Interviewer: The target is a HicB family protein: MMKLFYPAVFEKEEDGRYFVYFPDIEGCNTQGDTIDQAYEMAFDALGLVLSHYKDNNIEIPTPSEPKSIELSDNQVAVIVQFDMLEYQKKYESKAVKKTLTIPSWLNELAIEQNINFSQVLQDALMNKVNM

The starting antibody Fv, numbered sequentially along each chain, is: VH: EVQLVQSGAEVKKPGESLKISCKGSGYISPINAIGWVRQMPGKGLEWMGIIGPGYSLIRYSPSFQGQVTISADKSITTAYLQWSSLKASDTAMYYCARSLGFSPFDYWGQGTLVTVSS VL: DIVMTQTPLSSPVTLGQPASISCRSSQSLLRGNGINYLSWLQQRPGQPPRLLIYDASKRFSGVPDRFSGSGAGTDFTLKISRVEAEDVGVYYCMQYYSSSSTFGGGTKVEIK

The two are predicted to dock like this:
Amino acid sequence: MMKLFYPAVFEKEEDGRYFVYFPDIEGCNTQGDTIDQAYEMAFDALGLVLSHYKDNNIEIPTPSEPKSIELSDNQVAVIVQFDMLEYQKKYESKAVKKTLTIPSWLNELAIEQNINFSQVLQDALMNKVNM
Amino acid sequence: EVQLVQSGAEVKKPGESLKISCKGSGYISPINAIGWVRQMPGKGLEWMGIIGPGYSLIRYSPSFQGQVTISADKSITTAYLQWSSLKASDTAMYYCARSLGFSPFDYWGQGTLVTVSS
Amino acid sequence: DIVMTQTPLSSPVTLGQPASISCRSSQSLLRGNGINYLSWLQQRPGQPPRLLIYDASKRFSGVPDRFSGSGAGTDFTLKISRVEAEDVGVYYCMQYYSSSSTFGGGTKVEIK
């Protein structure tokens, strides 16, 4: 399970809107009309940029300690999660083939009941990896 | 390769409605933002607005708020710019452009010429 | 809105000579991350714009190194070290500091 937590700086603008940047991730910027929207946009922006890094074999930056980030009066640090597994589920849905063995009696019963072996396997694996 | 392909030129009369499109291909997806830029004949560029990643957030320039509608279809990665009632002053070239998370426009469409004549 | 003022409006240049284009913003484009939210675009005759420089000084992929950006805060400069025939066109600065972006008025570069 790969979860990374990056500090994001939420800067409140004069009109009450928010600008968001990630100190550890150059060019990862977004904005929002409210802090709720700004957070949602920050979550999506972080996912987008780190996915690009992974797809292009760019090293994922190490998150900074939140306390090490200097903030001005109009800024607050908010921790934003990147979950590689959730990204892979959402955007990397390519199937792979696995050759497995099961008892012949179980195979015959499953066939008689028109059980989808792939779906059953996927559901069981997702349960085992705490999805 | 990122490509933005816009719908073809339009010749319209004042008062008619119009919807032009900008379809992304290559590495374009709903996680990219698409912006719209107007260029009147012989004039400079004007930022009209942007539809953000996931197509859930739309921003308009104050000059264009209420004058046009920006929208998108996530299923076909297409952004739209539309008018309910065209004016002769809407005669211009309209560009779409991509950005990552409200950053600079890195890839541009070929443009759509809209001519509105009485 | 943040007003972007470009000078000169027109820059006739002899082939092989440098060109320098100025852009001034009505407020600072610098944020606490050290980034100036300013880009430079080129529009050749009859073509859509293309990105040259972003974050004030970073060249976009595929842009020749004769193009350079500099400046900070409210004052920014695009330089072309040796103007080539293909550099004819109109150059725009664009701010993406605000939620509502704006362009400068443009500077036409032409060969005299």

Designer: Every structure and binding effect here is a computer prediction rather than a measurement.

Interviewer: The first round swaps VL Asn33 to Phe, in CDR-L1. What happens?

Designer: It comes out behind in the prediction, so Asn stays. Asn33 rests against target Tyr21. The Phe variant cannot be placed reliably on the target, which leaves the cause unclear.

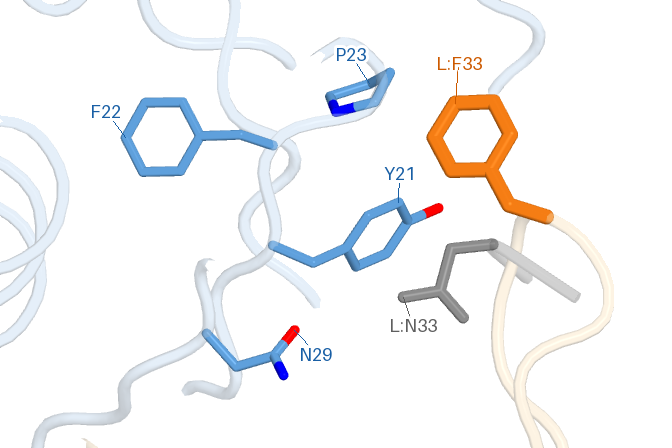
VL Asn33 to Phe is overlaid on the earlier pose near target Tyr21 and Asn29, with the old side chain gray, the new one orange and target residues blue. The close-ups each come from a single predicted structure, whose polar contacts are dashed; the text follows the consensus of the predictions, so the two can differ.

Interviewer: What about VL Tyr37 to Phe, in the same loop?

Designer: The calculation is essentially indifferent, and the starting design stands. Tyr lies against target Phe19 and Asn29 and hydrogen-bonds to the latter. Phe, lacking the hydroxyl, keeps only the Phe19 contact, which suggests that the bond adds little here.

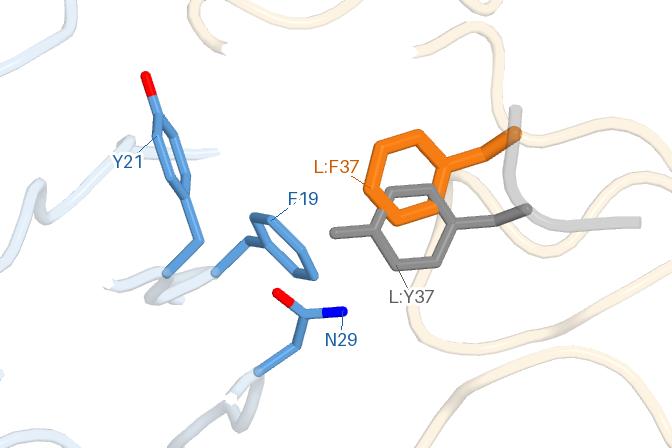
VL Tyr37 to Phe is shown with target Phe19, Tyr21 and Asn29.

Interviewer: Next come VH Gly52 to Leu, in CDR-H2, and VL Gly32 to Ser, in CDR-L1, together.

Designer: The pair is predicted to stabilize the complex, giving the best design so far. VL Gly32 only grazes target Glu11 and Tyr21, whereas Ser brings a hydroxyl and hydrogen-bonds to target Glu11 and Gln75. VH Leu52 brushes target Met41, where Gly has no consistent partner. The pose also shifts, adding CDR-H1 packing on target Met41, Asp44 and Leu48 and separating the like charges of VL Asp55 and target Glu26. Any of this may help, and neither swap can take the credit alone.

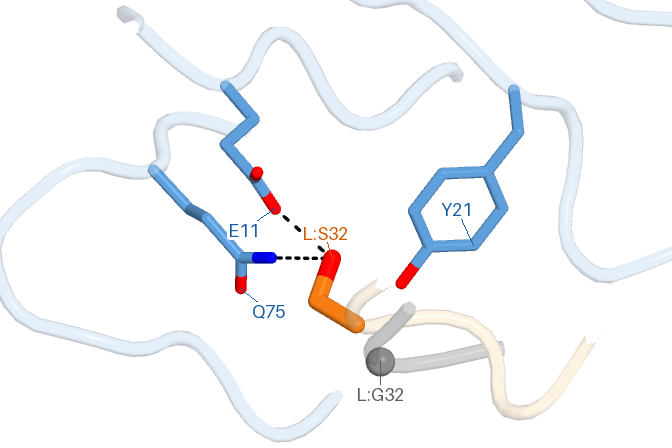
VL Gly32 to Ser is shown with target Glu11, Tyr21 and Gln75.

Interviewer: With both carried forward, how does VL Ser32 to Arg fare?

Designer: It is computed to be unfavorable, so Ser remains. Arg lies against target Ser72 and gives up the hydrogen bonds to target Glu11 and Gln75. A backbone hydrogen bond appears between VH Tyr55 and target Gln37, but apparently cannot replace what the short polar side chain provides.

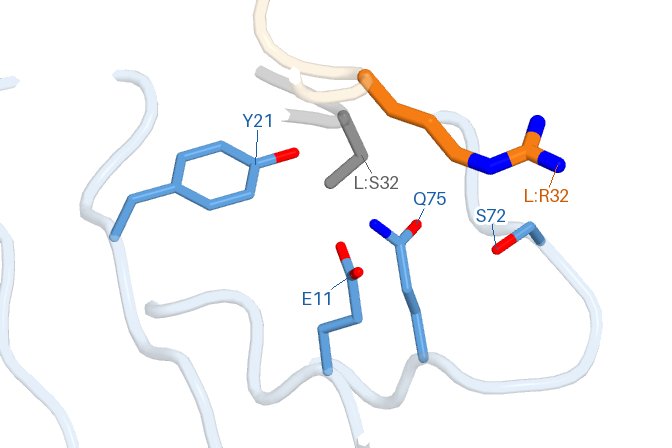
VL Ser32 to Arg appears beside target Glu11, Ser72 and Gln75.

Interviewer: And VH Tyr27 to Gly, in CDR-H1, with VL Arg31 to Gly, in CDR-L1?

Designer: The calculation strongly disfavors them, and neither is kept. VH Tyr27 hydrogen-bonds to target Asp55, while VL Arg31 forms a salt bridge with target Glu13 and leans on target Phe19. Glycine removes those side chains and may loosen both loops, but the variant has no dependable pose, and the two effects cannot be separated.

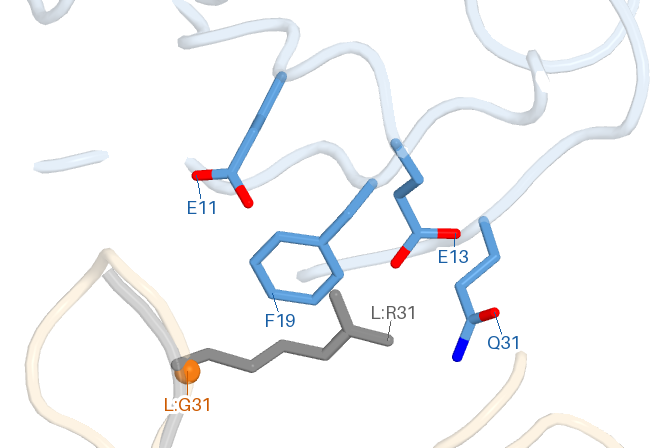
VL Arg31 to Gly is overlaid on the earlier pose near target Glu11, Glu13 and Phe19.

Interviewer: This round combines VH Tyr27 to His with VH Tyr55 to Phe, in CDR-H2.

Designer: That variant comes out far behind in the prediction, so both tyrosines stay. His27 loses the bond to target Asp55 and finds no lasting contact. VH Tyr55 sits against target Glu40 and Met41 and hydrogen-bonds to Asp44 on the same helix; Phe retains only Met41. Either missing hydroxyl could matter.

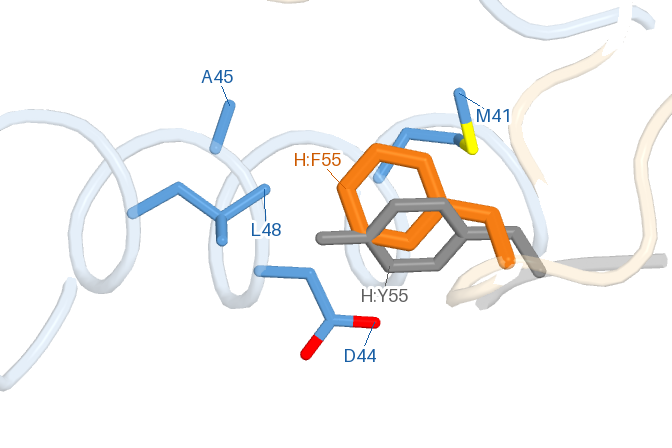
VH Tyr55 to Phe is shown near target Met41 and Asp44, with the old binder overlaid on the new pose.

Interviewer: What does VL Tyr37 to Gln do?

Designer: It is favored by the calculation and becomes part of the best design so far. The contacts do not explain why. Tyr's packing and hydrogen bond give way to faint contact with target Phe19, Asn29 and Gln31. Packing is also lost between VH Ser29 and target Leu48, and between VL Lys58 and target Glu26.

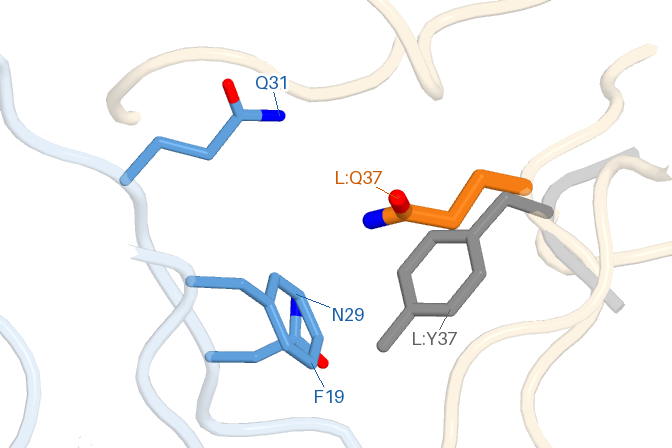
VL Tyr37 to Gln is shown with target Phe19, Asn29 and Gln31.

Interviewer: From there, what about VH Tyr55 to Leu with VL Asn33 to Asp?

Designer: Together they are predicted to destabilize the complex greatly, and both are dropped. The antibody adopts a different pose. VH Leu55 meets target Asp44, Ala45 and Leu48, without Tyr's hydrogen bond. VL Asn33 nestles against target Phe19 and Tyr21, while Asp sits by target Pro23 instead. Losing the hydroxyl or putting a charge beside those rings could each upset the fit.

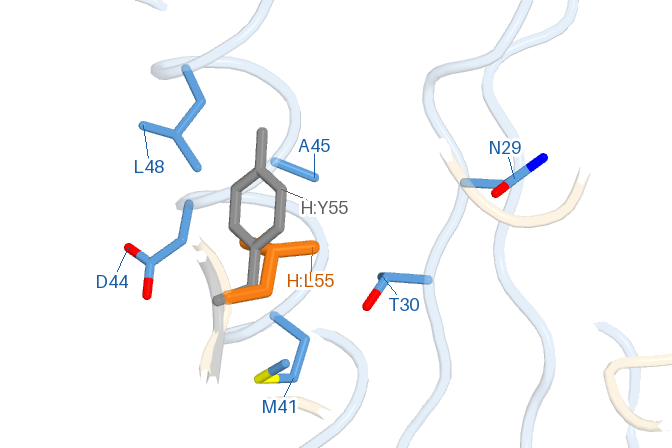
VH Tyr55 to Leu is shown near target Asp44, Ala45 and Leu48, with the old binder overlaid on the new pose.

Interviewer: How does VL Asn33 to Phe do on the best design so far?

Designer: It is computed to be highly unfavorable, so Asn is retained. Phe keeps the contacts with target Phe19 and Tyr21 and adds target Val9, while VH Tyr27 and Ile31 gain contacts with target Asp55 and Asp44, respectively. Those gains do not account for the result; perhaps this site suits a small, neutral amide better than a bulky ring.

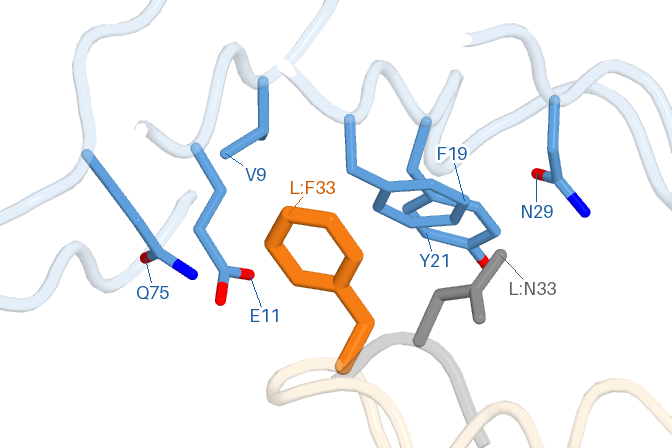
VL Asn33 to Phe appears beside target Val9, Phe19 and Tyr21.

Interviewer: And VH Tyr55 to Met, on its own?

Designer: The prediction puts it behind, and Tyr stays. Met still covers target Glu40 and Met41 and touches target Asp44, but the hydrogen bond is gone. Elsewhere, VH Ile31 gains packing and VL Asn33 bonds to target Asn29. This isolated swap suggests that Tyr's ring and hydroxyl suit the helix, consistent with the paired rounds involving Phe and Leu.

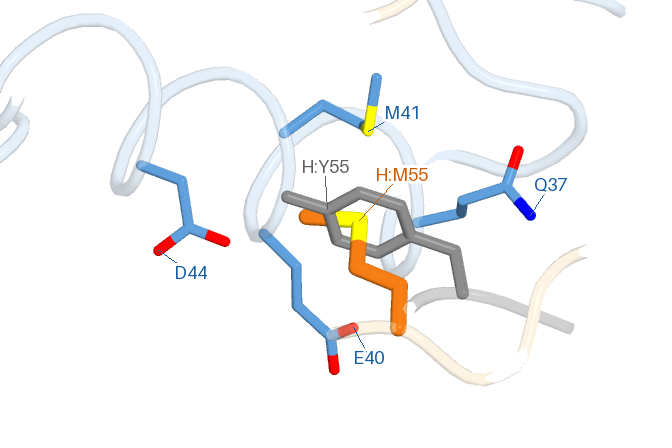
VH Tyr55 to Met is shown with target Glu40, Met41 and Asp44.

Interviewer: Now VL Asn33 to Phe comes with VL Ser99 to Arg, in CDR-L3.

Designer: The combination is heavily disfavored by the calculation and is set aside. VL Ser99 only skims target Arg17 and Gln31; Arg forms a salt bridge with target Asp33 but presses against the positively charged Arg17. VL Phe33 keeps target Tyr21 and loses target Phe19. The pose shifts, breaking the hydrogen bonds from VL Ser32 to target Gln75 and from VL Tyr97 to target Gln31. Since Phe33 is already disfavored alone, Arg's share is uncertain.

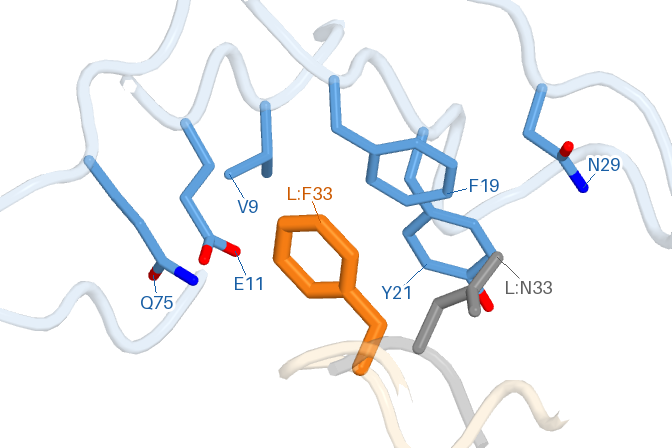
VL Asn33 to Phe is shown with target Phe19, Tyr21 and Gln75.

Interviewer: What happens with VH Ile28 to Phe, in CDR-H1?

Designer: It comes out about level in the prediction, so Ile stays. Either side chain merely brushes target Tyr91, suggesting a peripheral position where a larger ring has little to offer.

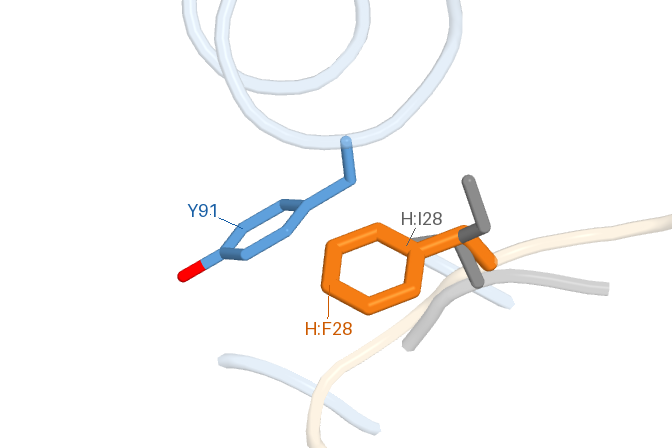
VH Ile28 to Phe appears beside target Tyr91.

Interviewer: And VH Arg59 to Trp, in CDR-H2?

Designer: That is predicted to destabilize the complex severely, and Arg is kept. Arg forms a salt bridge with target Asp33, despite lying near target Arg17. The neutral Trp hardly reaches either, though VL Asn33 gains a hydrogen bond to target Asn29. The salt bridge seems to be worth more than relief from the nearby like charge.

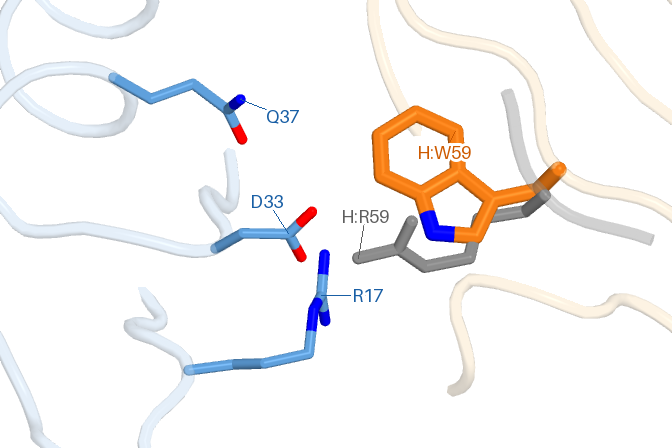
VH Arg59 to Trp is shown with target Arg17, Asp33 and Gln37.

Interviewer: How about VL Gln37 to Phe?

Designer: It comes out ahead in the prediction and is carried forward. Gln's glancing contacts become packing against target Phe19 and Asn29, plausibly because a nonpolar ring fits that strand surface. Phe is only level with Tyr in the starting design, where it packs against Phe19 alone, so its value may depend on the intervening swaps and pose shift.

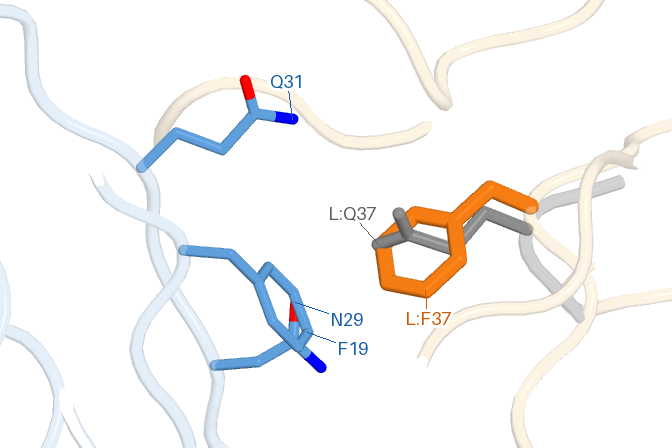
VL Gln37 to Phe is shown with target Phe19, Asn29 and Gln31.

Interviewer: Which design is best overall?

Designer: The one that differs from the start by VH Gly52 to Leu, VL Gly32 to Ser and VL Tyr37 to Phe. It comes out far ahead of the start in the prediction, with a confidently modelled interface: VH: EVQLVQSGAEVKKPGESLKISCKGSGYISPINAIGWVRQMPGKGLEWMGIILPGYSLIRYSPSFQGQVTISADKSITTAYLQWSSLKASDTAMYYCARSLGFSPFDYWGQGTLVTVSS VL: DIVMTQTPLSSPVTLGQPASISCRSSQSLLRSNGINFLSWLQQRPGQPPRLLIYDASKRFSGVPDRFSGSGAGTDFTLKISRVEAEDVGVYYCMQYYSSSSTFGGGTKVEIK

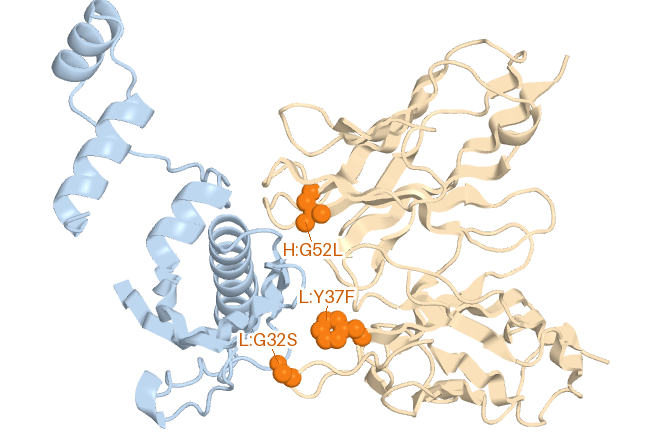
The whole final complex is shown with the target pale blue, the binder pale orange and the side chains that differ from the start as orange spheres.

Interviewer: What does this target want from a binder?

Designer: Along the target's helices, the predictions favor nonpolar packing with well-placed hydroxyls. VH Tyr55 covers target Glu40 and Met41 and bonds to target Asp44, while VH Tyr27 now meets target Leu48 and bonds to target Tyr87. VH Pro30, Ile31, Leu57, Leu100 and Phe102 supply further packing, though no swap tests them.

On the target's strands, they favor a CDR-L1 with positive VL Arg31 for target Glu13, small polar VL Ser32 for target Glu11, neutral VL Asn33 against target Phe19 and Tyr21, and aromatic VL Phe37 against target Phe19 and Asn29. Acidic target loop residues pair with positive side chains: Asp33 with VH Arg59, and Glu26 with VL Lys58.

The predictions argue against bulky side chains at VL positions 32 and 33, and against trading the hydrogen bond of VH Tyr55 or the salt bridge of VH Arg59 for hydrophobic contact alone.